# A nanobody against arsenate reductase

The target is a bacterial arsenate reductase of the glutaredoxin-dependent kind, and the binder is a nanobody. Residues are numbered sequentially along each chain, not by an antibody scheme.

Target sequence: MNTEFTLWHNPRCTKSRETLQILKDNNKNPIIREYLKDKPSESEIFNILELLKIDTNNKNEVLTIVRQKEKFWNSENIILSELSAKEIIEKLGEFPKGIQRPICIKNNTIAVIGRPPENILPLL

Starting nanobody: QVQLVESGGGLVQPGGRLRLSCAASGFTSDIGFVQWYRQSPGTERELVAAIIFQNNATDYGDSVKGRFTISRDNAKTTVYLEMNSLKPEDTATYYCSAYEGKKEYWGRGTQVTVSS

Here is the predicted structure of the unmutated complex.
């Protein structure tokens, strides 16, 4: 099955739902990746970073997909400023709710974060 | 007040070049991408080029690939369209667009005329 679009989706997130609606309004039927229900592997996280064109050795670039204001960072005693890029990626595997959503993937060749949701329009 | 302003249009001979600018002002949130469209009288608007700010990925309409280049100022308020090897068929009003939230904004356009 050739998959044109995959959406890393949180149904409780307004921007994630709005991004899905844009895909539907443009007659796209994405595969829905509910990454909070089925935790992504480290390999899958590296793949999404490559699709986003994030240099995995560049902390500032990696931080662009981190939900840095999540309260769980503090309750888990994780201080993002003290971590390397590699360590941050490892923490995203341990705590997938720290991953920014939604992520719209086209043809498994490029990805865009739907914030605002309209950022996916050039992929259509 | 949100504004997009195109500039740099004009009259040029076939084979010539122009550089269009799209200056954005008044946006209260980050712009995620800019698109250039063009329209000749009696036709629908045609996508010319797009740049996604997240990763500087670009895309081009088939009729302009290899001749036009979209880029942006790292100060983040101006997007450029470099037009090379211009043809009479490139004659059109060129518009840039961007979103703030769900609302799409357009400039008033700049005229490009390619004629001998």
């Amino acid at each position: 099955m050739n998959t044109e679009f995959t959406l890393w989706h949180n149904p409780r997130c307004t921007k994630s739902r709005e991004t899905l609606q844009i895909l539907k309004d443009n007659n796209k039927n994405p595969i829905i990746r509910e990454y909070l229900k089925d935790k992504p592997s480290e390999s899958e996280i590296f793949n999404i970073l490559e699709l986003l064109k994030i240099d995995t050795n560049n902390k500032n670039e990696v931080l662009t997909i981190v939900r840095q204001k999540e309260k769980f960072w503090n309750s888990e005693n994780i201080i993002l400023s003290e971590l390397s890029a590699k360590e941050i990626i490892e923490k995203l595997g341990e705590f997938p709710k720290g991953i920014q959503r939604p992520i719209c993937i086209k043809n498994n060749t490029i990805a865009v974060i739907g914030r605002p949701p309209e950022n996916i329009l050039p992929l259509l | 007040q949100v504004q997009l302003v195109e500039s740099g249009g004009g009259l040029v001979q076939p084979g010539g070049r122009l550089r269009l600018s799209c200056a954005a002002s008044g946006f209260t949130s980050d712009i995620g991408f800019v698109q250039w469209y063009r329209q000749s009288p009696g036709t629908e608007r045609e996508l010319v080029a797009a740049i996604i700010f997240q990763n500087n990925a670009t895309d081009y309409g088939d009729s302009v690939k290899g001749r036009f280049t979209i880029s942006r100022d790292n100060a983040k308020t101006t997007v450029y369209l470099e037009m090379n090897s211009l043809k009479p068929e490139d004659t059109a009003t060129y518009y840039c667009s961007a979103y703030e939230g769900k609302k799409e904004y357009w400039g008033r356009g700049t005229q490009v005329t390619v004629s001998s």

The starting design sits mainly against a strand and a helix near the target's C-terminus. From CDR1, F33 rests on the target's E118, N119, L121 and P122, while Y99 of CDR3 lies against E118 and L121. In CDR2, I52 touches the target's V112 and P122, Q54 meets V112 and hydrogen-bonds to the backbone of A111 and I113, and N55 leans on K53.

All structures and binding outcomes here are predictions from computed models, not measurements. Each round tests a substitution in the working design, the best one so far.

## Round 1: N55L

With N55L in CDR2, the modelled interaction gets weaker, and the starting design stays. The asparagine lies against the target's loop residue K53, whereas the leucine variant cannot be placed reliably. Leucine is similar in size but cannot hydrogen-bond through its side chain, so the amide may matter here.

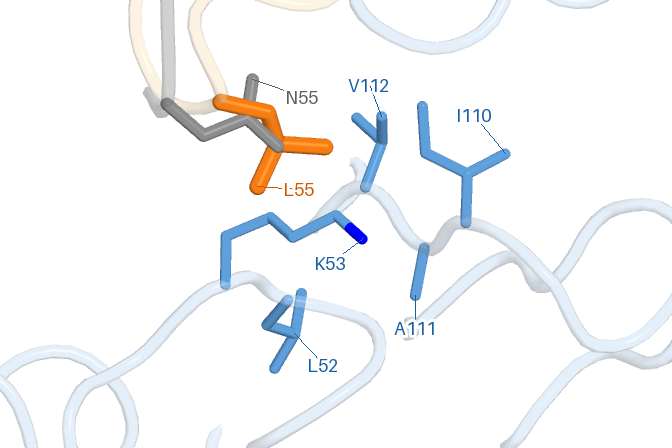
N55L near the target's L52, K53 and A111, with the old side chain gray, the new one orange and target residues blue. Here and below, any dashes link polar atoms that lie close in one sampled model; a bond that most other predictions lack is treated as absent in the text.

## Round 2: F33L

The F33L variant is expected to be a weaker binder and is set aside. Phenylalanine spans the target's E118, N119, L121 and P122; with leucine, the model finds no dependable arrangement. Leucine is still hydrophobic, but probably lacks the broad, flat face needed to cover this helix.

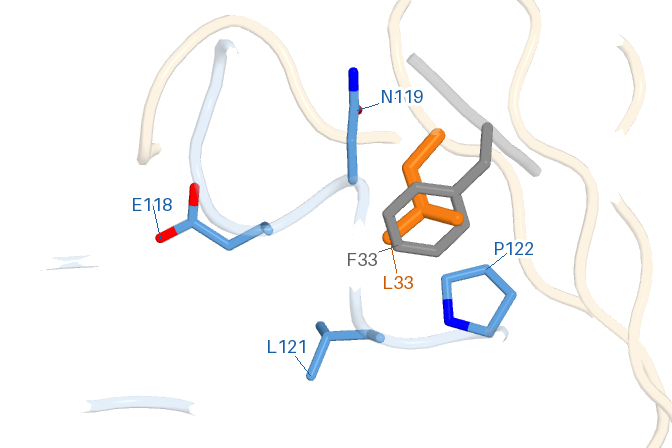
F33L beside the target's E118, N119, L121 and P122.

## Round 3: G101E

G101E, in CDR3, makes the modelled interaction stronger and enters the working design. Glycine only grazes the target's E118, and glutamate holds no consistent contact at this stage, so the contacts do not explain the gain. Replacing a flexible glycine might steady the loop.

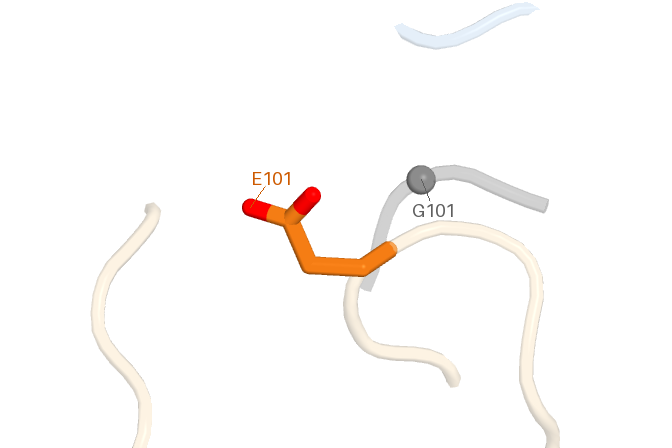
G101E, with no target residue close enough to be drawn.

## Round 4: Q54Y

After Q54Y, the modelled interaction is far weaker, so glutamine remains. It lies along the target's V112 and I113 and hydrogen-bonds to the I113 backbone. The tyrosine variant has no reliable pose. A rigid ring is probably too bulky where a slender, polar residue fits against the strand.

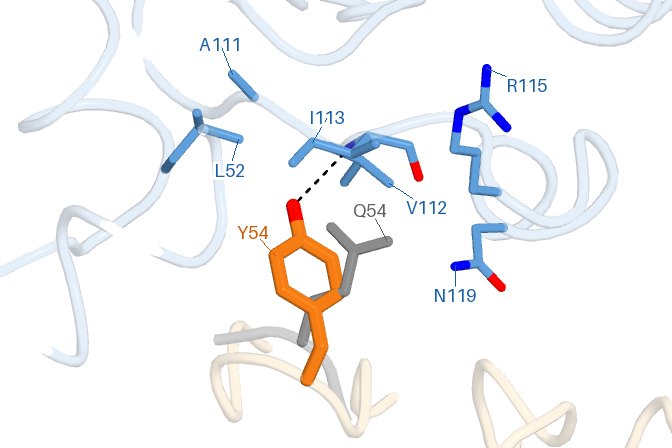
Q54Y near the target's A111, V112 and I113.

## Round 5: F33L

Tried with E101 present, F33L is expected to give a much weaker binder and is not kept. Phenylalanine now covers the target's N119, L121 and P122, and leucine again leaves the docking uncertain. The change in CDR3 does not appear to make the ring dispensable.

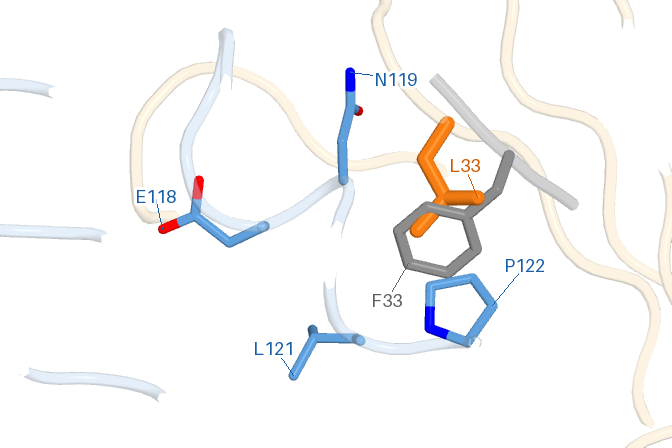
F33L against the target's E118, N119, L121 and P122.

## Round 6: I52Y

The binder's I52Y substitution greatly weakens the modelled interaction and is dropped. Isoleucine sits between V112 on the target's strand and P122 on its helix. No convincing complex emerges with tyrosine, which suggests that this nonpolar space suits a compact side chain better than a long ring ending in a hydroxyl.

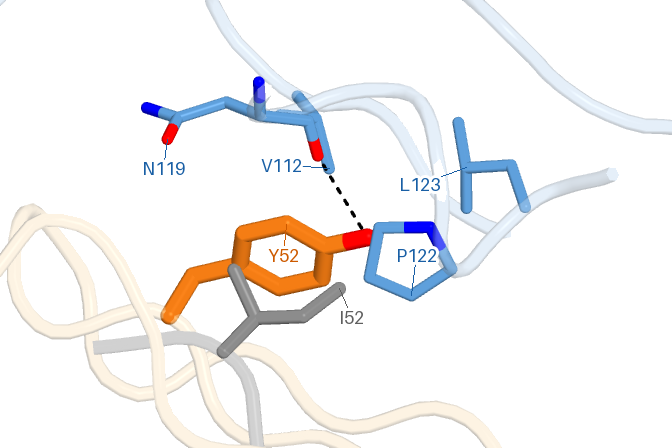
I52Y among the target's V112, N119, P122 and L123.

## Round 7: Y99R

With Y99R, the nanobody is expected to be a much stronger binder, and the working design now carries R99 and E101. Tyrosine rests on the target's L121, whereas arginine only brushes L121 and E118.

The new contacts appear elsewhere. The binder's A50 reaches the target's P122, its I52 reaches L123, and its D59 forms a salt bridge with K106. Meanwhile the binder's K102 loses a salt bridge with the target's E18. Arginine's charge may suit the neighborhood of E118, but the pattern suggests chiefly that replacing the ring lets CDR2 settle more closely.

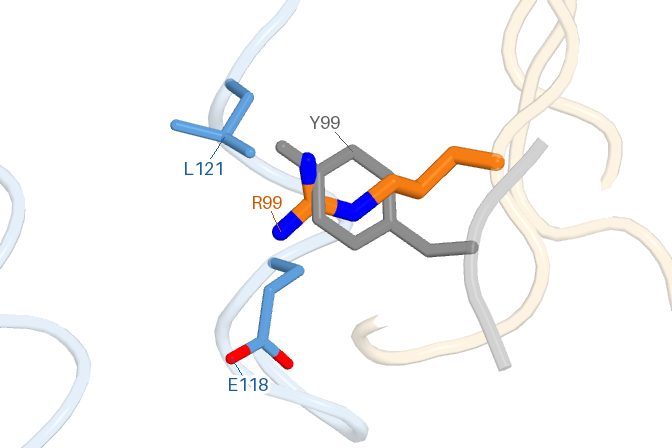
Y99R beside the target's E118 and L121.

## Round 8: F33R

F33R leaves the modelled interaction far weaker, and phenylalanine stays. In place of the ring's contacts with the target's N119, L121 and P122, there is no trustworthy pose. A flexible, charged side chain is probably a poor cover for leucine and proline.

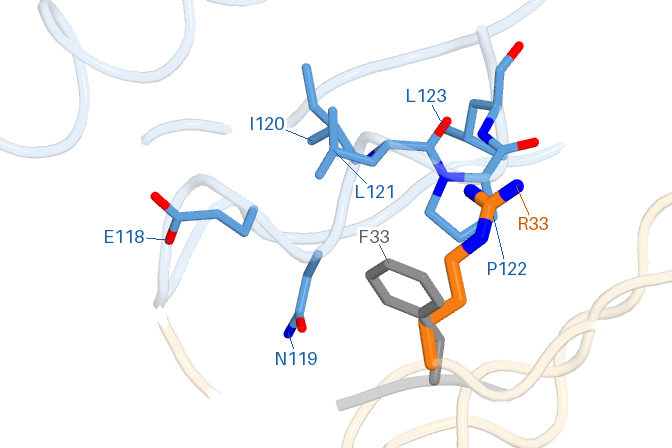
F33R, laid onto the earlier design's pose, near the target's N119, L121 and P122.

## Round 9: I52K

A much weaker binder is expected from I52K, which is not adopted. The binder's isoleucine now nestles among the target's V112, P122 and L123, all nonpolar, and the lysine variant cannot be docked with confidence. Burying a charge there would be costly. Both replacements are also longer than isoleucine, so size may contribute.

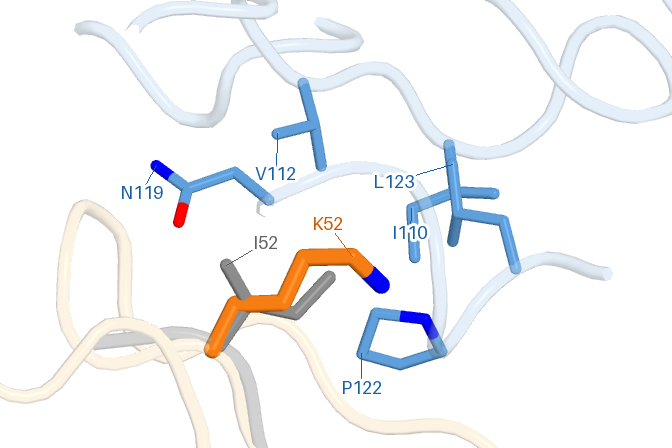
I52K, laid onto the earlier design's pose, near the target's V112, P122 and L123.

## Round 10: K102L

K102L, in CDR3, sharply weakens the modelled interaction, so lysine is retained. In the working design it forms a salt bridge with the target's E118. Leucine still touches E118 but cannot pair with its charge, and the neighboring E101 loses a contact it now makes with the target's P116. The charge pair may help hold this loop in place.

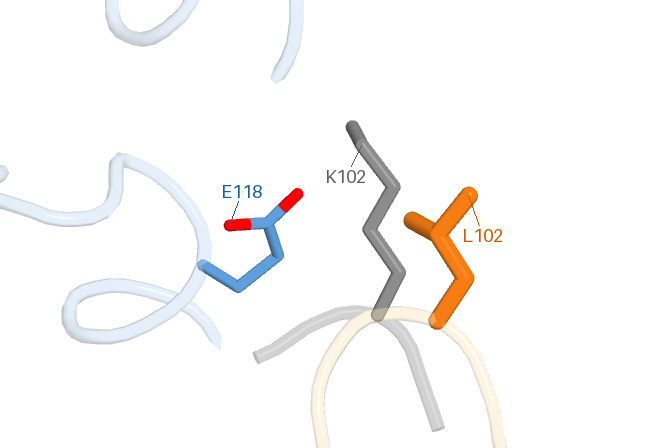
K102L beside the target's E118.

## Round 11: E101W

The E101W variant is expected to be a weaker binder, and glutamate stays. Both side chains rest on the target's P116, so the contacts alone do not account for the difference. Tryptophan often stacks well on proline, but its larger surface brings no predicted advantage here.

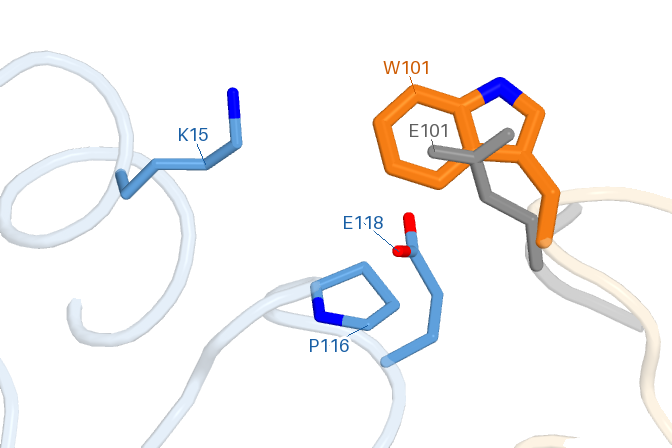
E101W near the target's K15, P116 and E118.

## Round 12: N55P

With N55P, the modelled interaction gets much weaker, and the substitution is discarded. By now asparagine hydrogen-bonds to the backbone of the target's L52 and A111 and lies against L52 and K53. Proline keeps only the L52 contact.

The losses spread: the binder's F33 leaves the target's L121, its I52 leaves L123, and its Q54 no longer bonds to I113. Proline cannot donate a hydrogen bond and restricts the backbone, which probably disturbs the seating of CDR2.

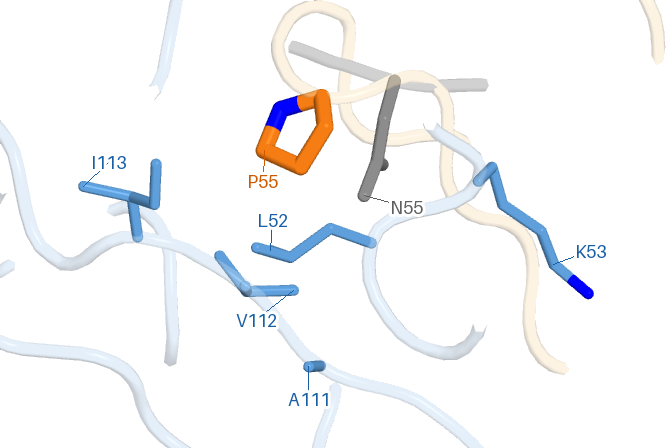
N55P near the target's L52, K53 and A111.

## Round 13: Q35E

Q35E, in CDR1, is expected to make a far weaker binder and is left out. Either residue only skims the target's P122, although the binder's E101 loses its contact with P116. The contacts explain little of so large a drop. One possibility is that a negative charge is poorly accommodated beside this nonpolar patch.

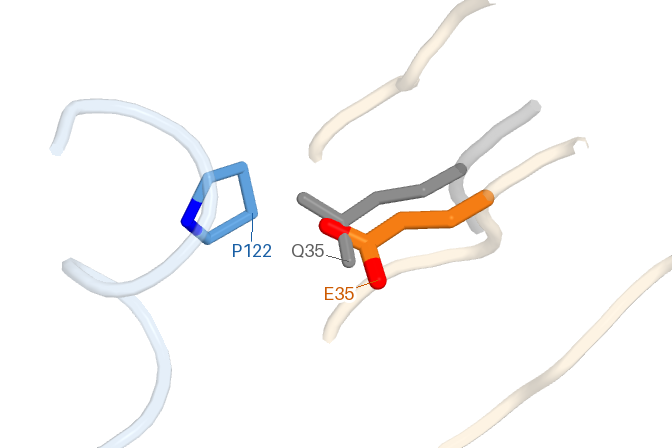
Q35E beside the target's P122.

## Round 14: F33Y

F33Y leaves the modelled interaction essentially unchanged, and the working design keeps phenylalanine. Tyrosine still covers the target's L121 and P122 but gives up N119. The binder's D59 gains contact with the target's I110 and its R99 with E118, while its A50 loses P122. These shifts seem to balance, consistent with the aromatic ring being the important feature.

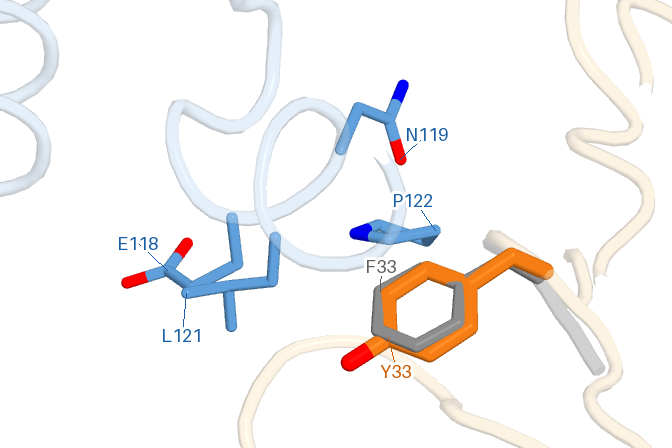
F33Y over the target's N119, L121 and P122.

## Round 15: F33L

In the design carrying R99 and E101, F33L makes the modelled interaction much weaker and is passed over. Phenylalanine lies across the target's N119, L121 and P122, while leucine once more yields no settled pose. Set beside the tolerated tyrosine, this argues that hydrophobicity without a ring is not enough.

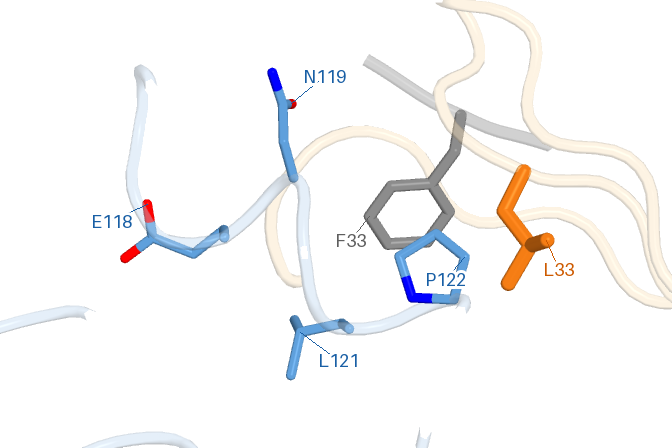
F33L next to the target's N119, L121 and P122.

## Round 16: N55D

The N55D variant is expected to be a much weaker binder, so asparagine remains. Its hydrogen bonds to the backbone of the target's L52 and A111 disappear, and aspartate makes only glancing contact with L52, K53, A111 and V112. The two side chains have nearly the same shape, but aspartate cannot donate hydrogen bonds. That points to asparagine's amide serving backbone carbonyls, which would repel a carboxylate.

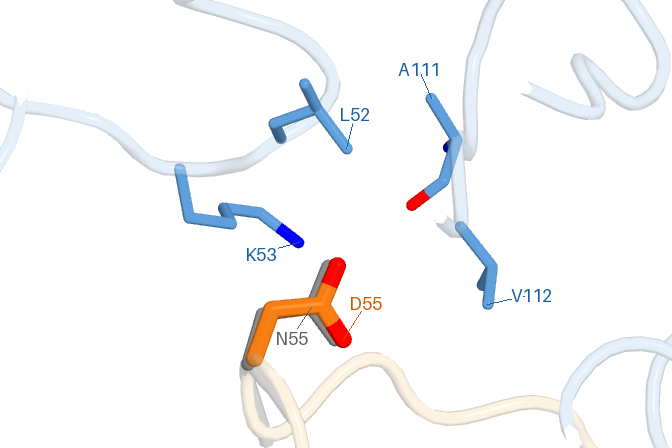
N55D among the target's L52, K53, A111 and V112.

## Round 17: D59Q

D59Q, in CDR2, strengthens the modelled interaction and joins R99 and E101 in the working design. Aspartate's salt bridge with the target's K106 becomes a hydrogen bond from glutamine, which also rests against L123. The longer, neutral side chain seems to suit a border between charged and nonpolar surface, keeping a polar partner while adding packing.

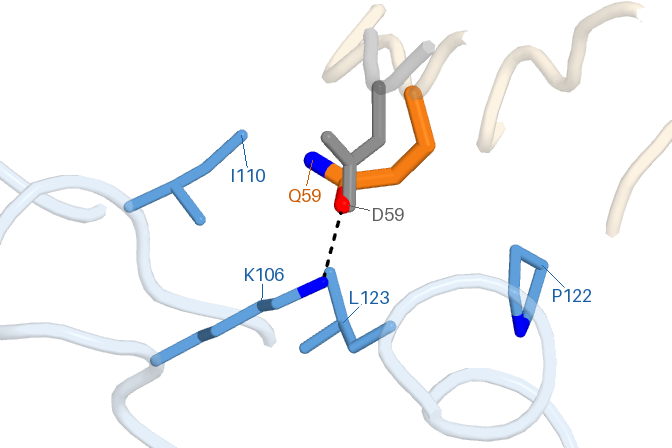
D59Q near the target's K106, I110 and L123.

## Round 18: Q54R

On introducing Q54R, the modelled interaction gets far weaker, and glutamine is kept. Arginine still touches the target's I113, but its backbone hydrogen bond goes to T64 instead of I113. The binder's I52 also shifts, gaining the target's N119 and losing L123. Like tyrosine, arginine may be too large to hold glutamine's place along the strand.

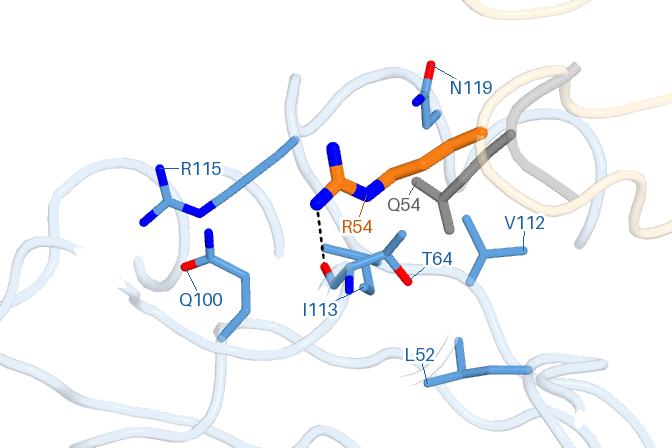
Q54R near the target's T64, V112, I113 and R115.

## Round 19: N55T

N55T is expected to produce a much weaker binder and is not carried forward. Threonine touches the target's L52 but loses the K53 contact and the backbone hydrogen bonds to L52 and A111. The binder's R99 gains contact with the target's E118, while its Q59 loses the bond to K106. A short hydroxyl side chain apparently cannot bridge the backbone groups as the amide does.

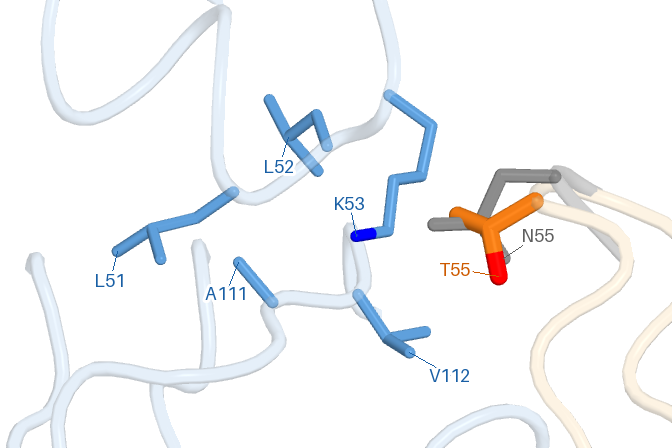
N55T near the target's L52, K53 and A111.

## What the target wants

The best design comes from round 17 and combines G101E, Y99R and D59Q. It has a confidently modelled interface and is expected to be a much stronger binder than the start.

Final nanobody: QVQLVESGGGLVQPGGRLRLSCAASGFTSDIGFVQWYRQSPGTERELVAAIIFQNNATQYGDSVKGRFTISRDNAKTTVYLEMNSLKPEDTATYYCSAREEKKEYWGRGTQVTVSS

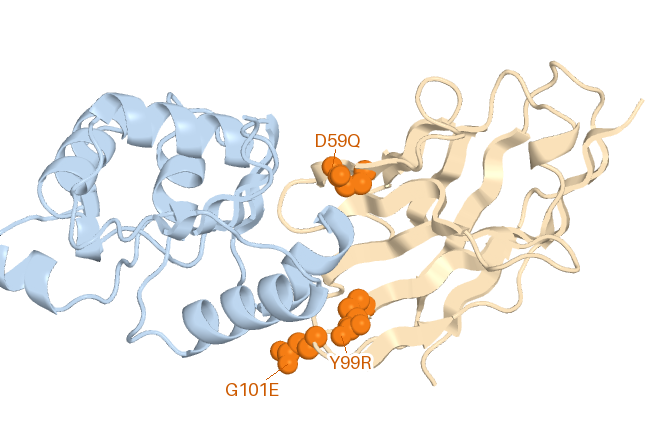
The final complex, with the target pale blue, the binder pale orange and the side chains that differ from the start as orange spheres.

The predictions favor a close-fitting nonpolar center. The binder needs an aromatic ring at position 33, phenylalanine or tyrosine, over the target's L121 and P122, and a compact isoleucine at 52 against V112, P122 and L123. Its small A50 and A57 add contacts with the target's P122 and I110, though neither was varied.

Beside this center, the models favor neutral amides. The binder's Q54 bonds to the target's I113 backbone, its N55 to the backbone of L52 and A111, and its Q59 to K106. In CDR3, they prefer lysine at 102 opposite the target's E118, glutamate at 101 beside P116, and arginine over tyrosine at 99, despite its slight direct contact.

The changes to avoid, by these predictions, are losing the ring at binder position 33, adding bulk or charge at 52, enlarging 54, replacing the asparagine at 55, placing an acid at 35, putting tryptophan at 101 and removing the positive charge at 102.